# Side-chain changes in a nanobody against a desulfoferrodoxin domain protein

The target was the desulfoferrodoxin ferrous iron-binding domain-containing protein from Candidatus Portnoybacteria.

Target sequence: MLISFPENPEKLTAFEKMHIPAVWLLGSQIKVTVGEKPHLMMPNHFIEWIELYDGEECLARVELRPQQKAEFIVDIGGRVGYFKARALCSQHGLWQSGWR

Starting nanobody, numbered sequentially along the chain: QVQLVESGGGLVQAGGSLRLSCAVSGRLSSSYAVGWFRQAPGKEREFVATIRWSSGITLYADSVKGRFTISRDTAKNMVFLQMNSLKIEDTALYYCAVDNRSGGPLSSSANYYDYWGQGTQVTVSS

Co-folded model of the target and the binder:
Amino acid sequence: MLISFPENPEKLTAFEKMHIPAVWLLGSQIKVTVGEKPHLMMPNHFIEWIELYDGEECLARVELRPQQKAEFIVDIGGRVGYFKARALCSQHGLWQSGWR
Amino acid sequence: QVQLVESGGGLVQAGGSLRLSCAVSGRLSSSYAVGWFRQAPGKEREFVATIRWSSGITLYADSVKGRFTISRDTAKNMVFLQMNSLKIEDTALYYCAVDNRSGGPLSSSANYYDYWGQGTQVTVSS
């Protein structure tokens, strides 16, 4: 499955803002939302899952149902890493954030 | 073989607190995780919270975030679920479970948890 990336990382389209995960570093916690503009969560069109990575290691994965919010928080304690997220849209495929 | 012993369930008024315990023993992988799931009558089992034993990294269901805290005591090989600000909709049978895979992400999916406790009942009254 091909991963979608922004054409211009500094100027996202509205479509990209709804699909590219946003990664927020909040002290000991990482919040992931899909995306910076909330994605629909309807039975035929929703974010199926979100994964958080540190480098190549997948730290956490949430599987979502329609009408749940497309987000989650992981408490990483004092872990220092290089984080990214991936999300699968039921209609529009796999999307990945930049590194944080 | 992994053994799980849950305790701490009971009856509590809405707004109250309760602490569940899970004692874990047996042949555990270096990467195991301990999670809590719950099931209300007539509903599907739902994820509550999970912790990677080795790192202490935690993941919570959105419905319990800010109210429940999962923690571990490495000296006693125990995992706890502190439940605060309890609501009537928290009423359920609570299961402790172990994901004993040799790798993989900390997960909210019950399918990754190989071993399950018998459950402890939590009842929240108005």

All structures and binding outcomes here were computed, and none was measured by experiment.

## Round 1: L106Y

The L106Y variant was predicted to perform far worse against the target than the starting design, which remained the baseline. In the binder's CDR3, L106 had formed backbone hydrogen bonds with target strand residues L59 and R61 and rested against A60. With tyrosine, the complex could not be modelled reliably, perhaps because the ring was too bulky to sit so near the strand.

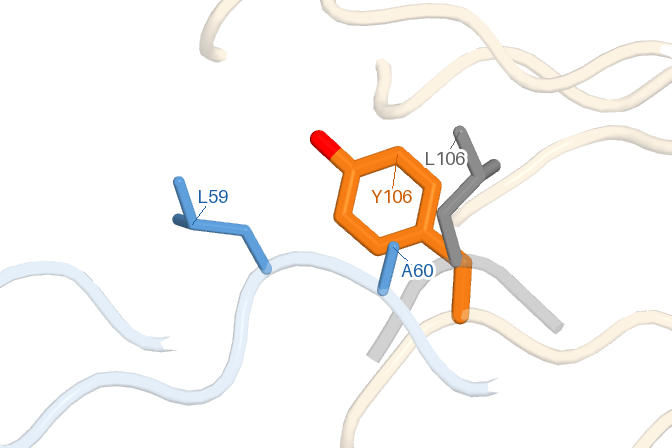
L106Y beside target L59 and A60, with the old side chain gray, the new one orange and target residues blue. The close-ups each come from a single predicted structure, whose polar contacts are dashed; the discussion ignores those that don't recur across predictions.

## Round 2: S109G

S109G made little difference to predicted binding and was not kept. This CDR3 serine only grazed target E63, as did glycine, suggesting that its hydroxyl contributed little.

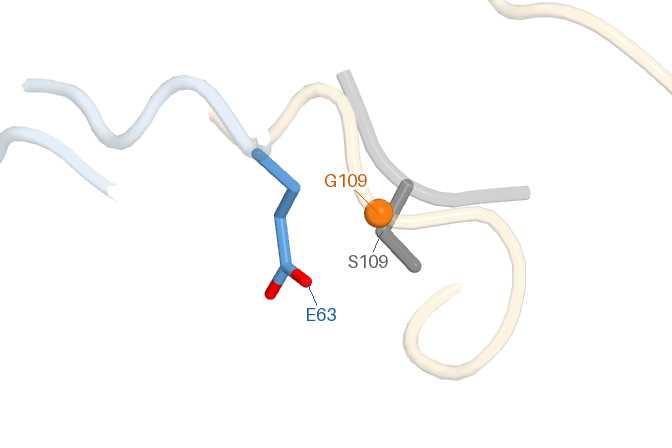
S109G beside target E63.

## Round 3: R52K

R52K was expected to leave the nanobody better able to bind, and it entered the baseline. The CDR2 arginine had only brushed target L59, and lysine made no lasting target contact.

Elsewhere, binder E44 gained a salt bridge with target R65, and binder I57 settled against target V74. Packing was lost between binder K65 and target I73, and between binder S108 and target V62. The benefit was probably indirect, with the slimmer side chain letting the nanobody sit differently.

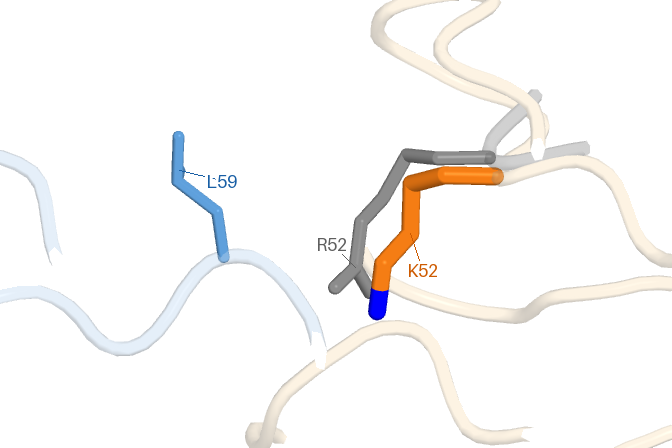
R52K beside target L59.

## Round 4: T58S

T58S raised predicted affinity, making R52K+T58S the baseline. At this CDR2 position, both residues formed a backbone hydrogen bond with target D75, but their neighbours rearranged. Binder I57 moved from target V74 and I76 to R79, binder L59 reached target A60, and binder Y60 gained a backbone hydrogen bond with target I73. Binder P105 lost contact with target R61. Removing threonine's branching methyl group may have eased this segment's fit along the target strand.

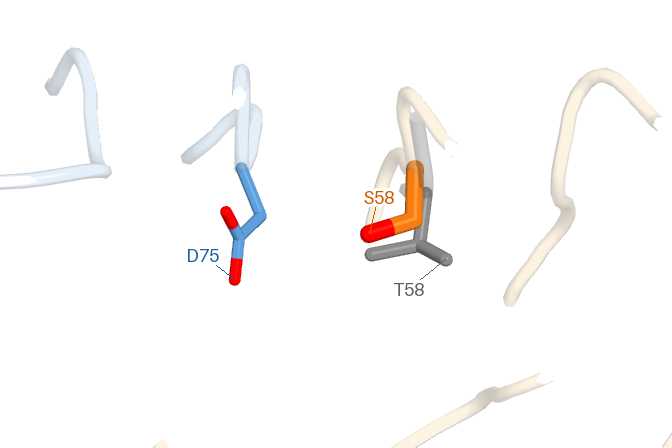
T58S beside target D75.

## Round 5: L59Q

The L59Q variant performed worse than the baseline in the prediction and was dropped. The CDR2 leucine had nestled against target A60, V62 and F72. Glutamine exchanged that packing for a hydrogen bond to the backbone of target R61, while binder Y60 lost its bond to target I73. A polar amide was apparently a poor substitute for leucine on this hydrophobic patch.

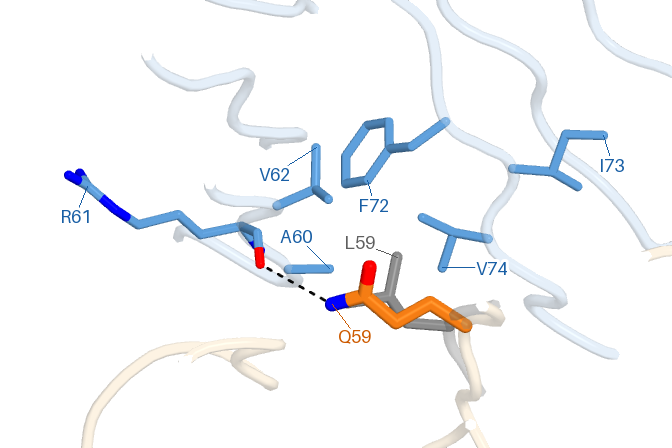
L59Q among target A60, R61, V62, F72, I73 and V74.

## Round 6: L106H

L106H severely impaired predicted binding, so the baseline stood. Whereas leucine had lain against target A60 with its backbone bonded to target L59 and R61, histidine gave no dependable placement of the nanobody. Although smaller than tyrosine, it too has a rigid ring that the site may have been unable to accommodate.

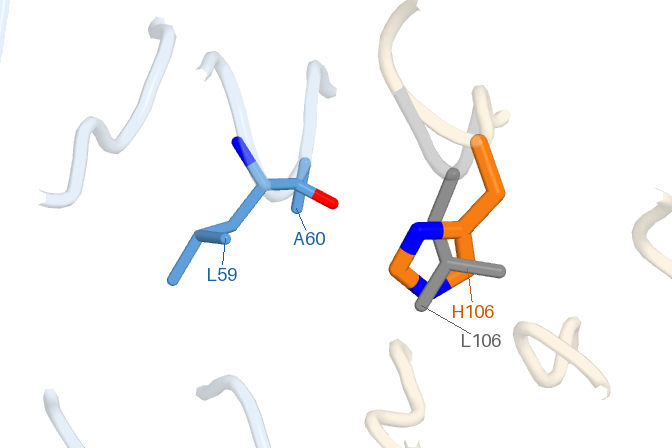
L106H beside target L59 and A60.

## Round 7: L106Y

L106Y, now made on R52K+T58S, was expected to leave the nanobody far less able to bind and was discarded. Leucine's pairing with the target strand again gave way to an uncertain complex. The CDR2 changes had evidently not relieved the problem in CDR3.

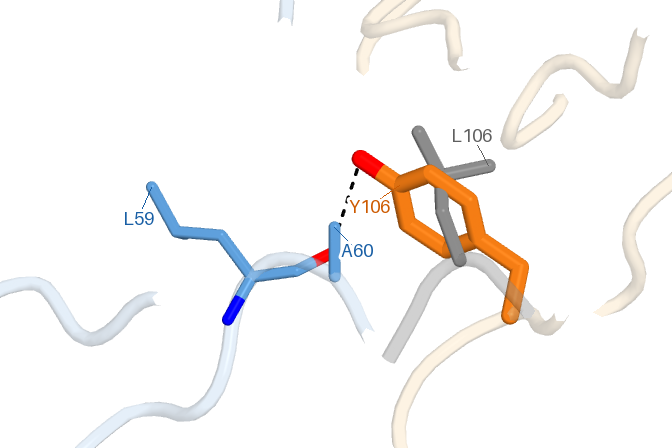
L106Y beside target L59 and A60.

## Round 8: S58N

S58N left predicted affinity about the same, and serine stayed. Asparagine preserved the backbone hydrogen bond with target D75. Binder L59 lost contact with target A60 and F72, and binder Y60 with target I73, while binder P105 regained target R61. Position 58 thus appeared to tolerate a larger neutral residue that, like serine, lacked threonine's branch next to the backbone.

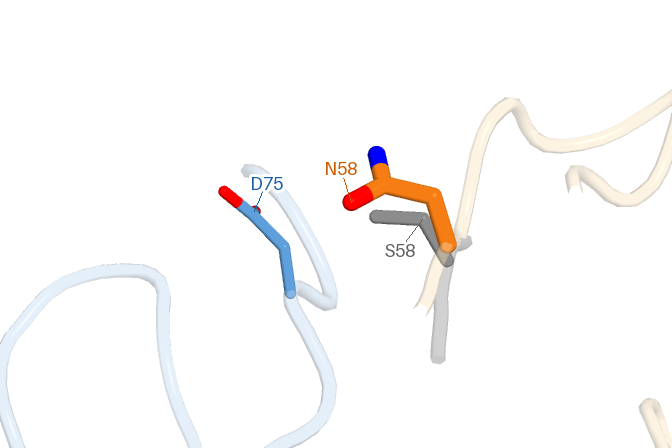
S58N beside target D75.

## Round 9: L106G

The L106G variant was computed to perform on par with the baseline and was not adopted. Glycine gave up leucine's packing against target A60 but kept the backbone bonds with target L59 and R61. Among other shifts, binder K52 gained a salt bridge with target E57, while binder L59 withdrew from target A60 and V62. Read alongside tyrosine and histidine, this suggested that position 106 depended chiefly on its backbone, whose pairing a ring could obstruct.

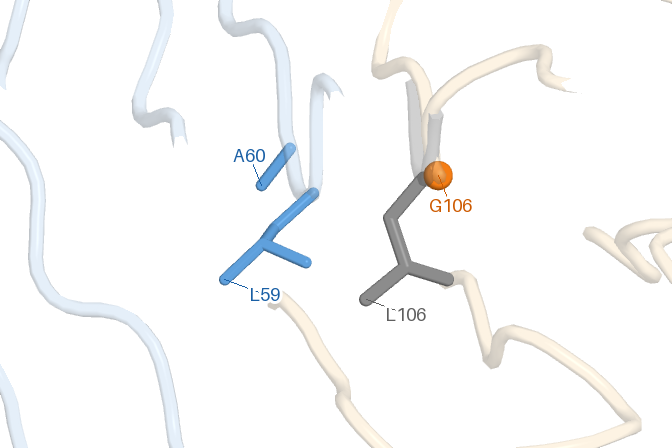
L106G beside target L59 and A60.

## Round 10: S108T

S108T did not appreciably move predicted binding, and the baseline was unchanged. Like the CDR3 serine, threonine paired with the backbone of target R61, lay against V62 and hydrogen-bonded to the backbone of E63. The extra methyl seemed to fit without adding anything, although binder Y60 and D62 lost some framework contacts with the target.

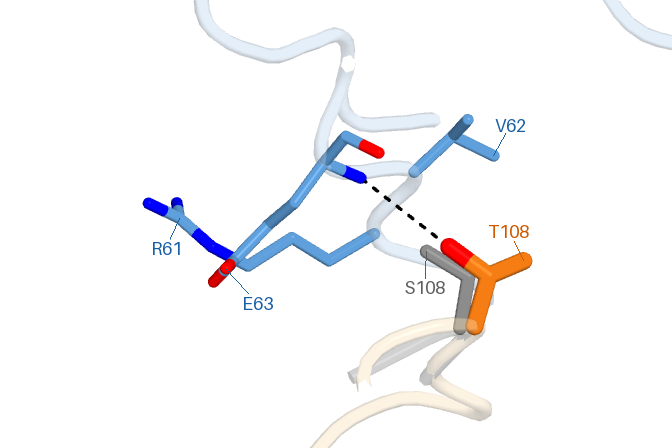
S108T beside target R61, V62 and E63.

## Round 11: S58D

S58D was predicted to leave the nanobody much less able to bind and was rejected. Serine had paired with the backbone of target D75, but aspartate yielded no trustworthy arrangement of the complex. Because the similarly shaped asparagine had been tolerated, repulsion between the new negative charge and target D75 was the likeliest cause.

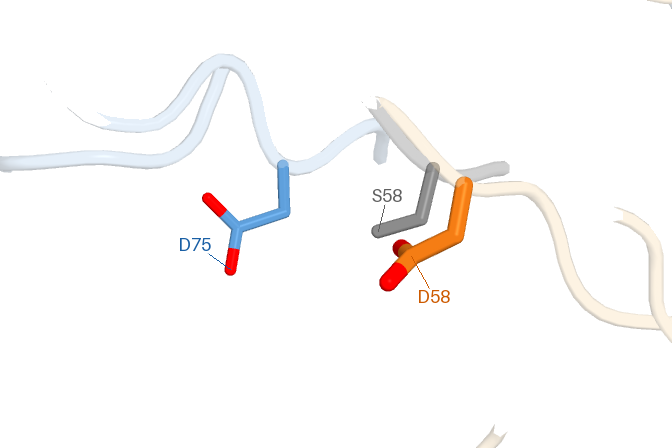
S58D beside target D75.

## Round 12: S108Y

S108Y kept computed affinity roughly level and was not carried forward. Tyrosine still leaned on target V62 but lost serine's hydrogen bonds with target R61 and E63. Neighbouring binder S107 picked up a bond to the backbone of target R61, and binder P105 packed against that same residue, which may have compensated.

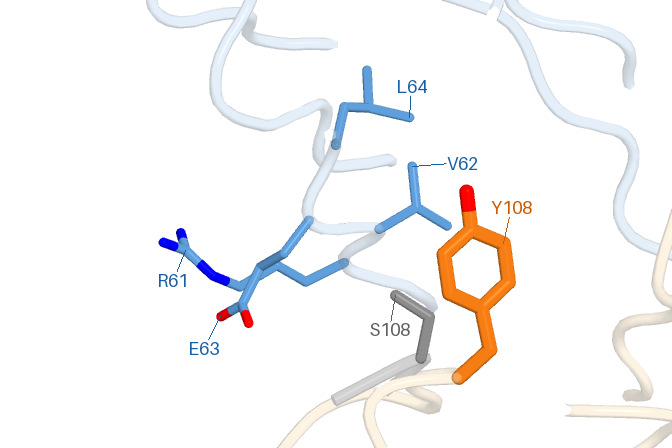
S108Y beside target R61, V62, E63 and L64.

## Round 13: S107Y

The S107Y variant was predicted to perform far better than the baseline, which became R52K+T58S+S107Y. The CDR3 serine had scarcely reached target R61, whereas tyrosine packed against it, and binder Y112 gained a hydrogen bond to target E63. An aromatic ring can lie favorably along an arginine side chain, offering one possible reason for the gain.

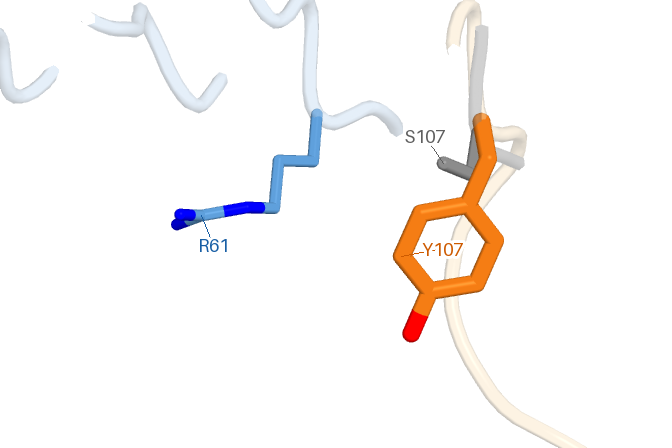
S107Y beside target R61.

## Round 14: G104I

G104I impaired modelled binding and was set aside. The CDR3 glycine had made glancing contact with target C58, and isoleucine found no consistent partner. These contacts did not explain the loss, though the loop may have needed glycine's flexibility.

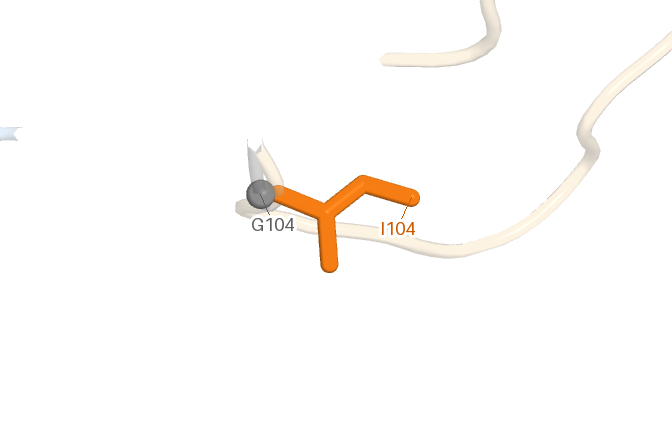
G104I, with no target residue near enough to be drawn.

## Round 15: S108K

S108K was expected to leave the nanobody less able to bind, so serine remained. Lysine kept the contact with target V62 but lost the hydrogen bonds with target R61 and E63. Tyrosine had shed those bonds without penalty on the earlier baseline, but this time no replacement bond appeared at binder position 107. A positive charge near target R61 may also have hurt.

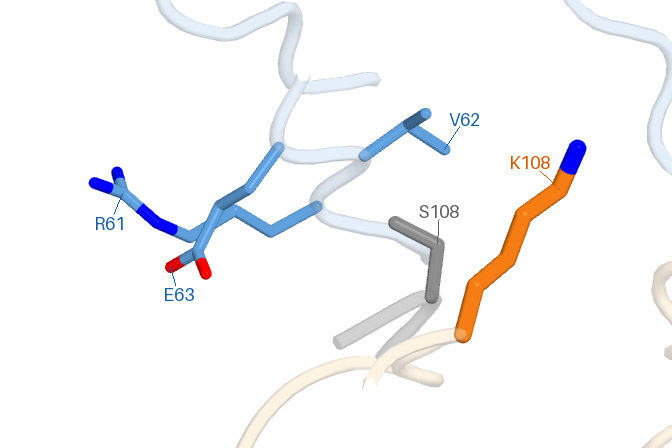
S108K beside target R61, V62 and E63.

## Round 16: Y107Q

Y107Q left predicted affinity essentially unchanged, and tyrosine was retained. Glutamine only skimmed target R61, and the bond from binder Y112 to target E63 disappeared. Since the contacts gained in round 13 could be lost so cheaply, they did not fully explain that gain. A side chain longer than serine may have mattered more than the ring itself.

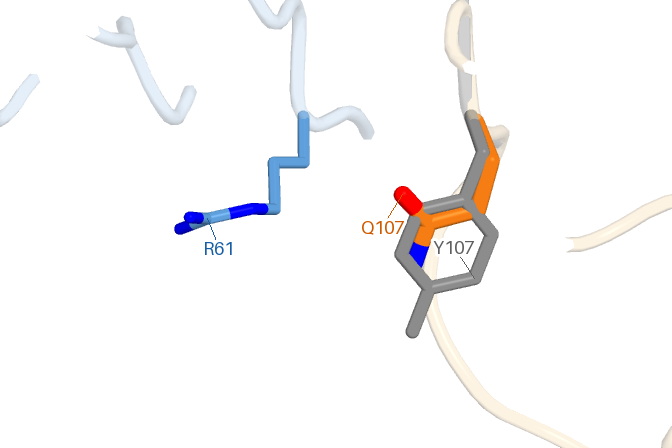
Y107Q beside target R61.

## The final design: R52K+T58S+S107Y

The best design was R52K+T58S+S107Y. It had a confidently modelled interface and was predicted to bind far better than the starting nanobody.

Final sequence: QVQLVESGGGLVQAGGSLRLSCAVSGRLSSSYAVGWFRQAPGKEREFVATIKWSSGISLYADSVKGRFTISRDTAKNMVFLQMNSLKIEDTALYYCAVDNRSGGPLYSSANYYDYWGQGTQVTVSS

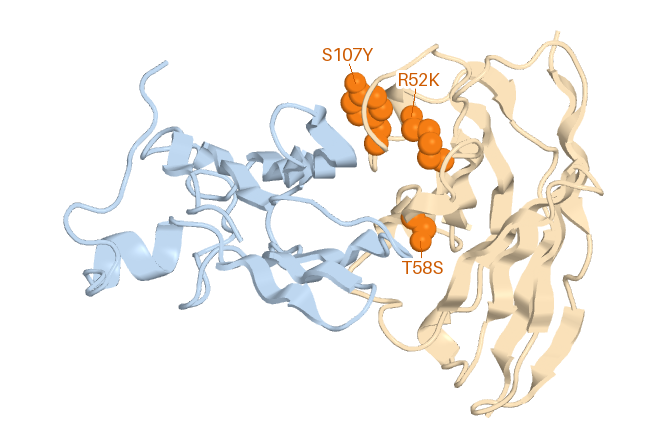
The whole final complex, with the target pale blue, the binder pale orange and the side chains changed by R52K+T58S+S107Y as orange spheres.

## What this target wants from a binder

The predictions favored backbone pairing with the target's strands: binder L106 and S108 along target L59 to E63, and binder S58 and Y60 against target D75 and I73. Between these segments, binder L59 covered target A60, V62, F72 and V74, where a hydrophobic side chain fared better than a polar amide. Binder E44 and K65 added framework salt bridges to target R65 and E71.

In the binder's CDR2, the predictions preferred lysine to arginine at 52, and serine or asparagine at 58. In CDR3, they favored glycine at 104, leucine or glycine at 106, and tyrosine or glutamine at 107, while 108 accepted the uncharged serine, threonine and tyrosine. They argued most strongly against rings at 106 and a negative charge at 58, and also against glutamine at 59, isoleucine at 104 and lysine at 108.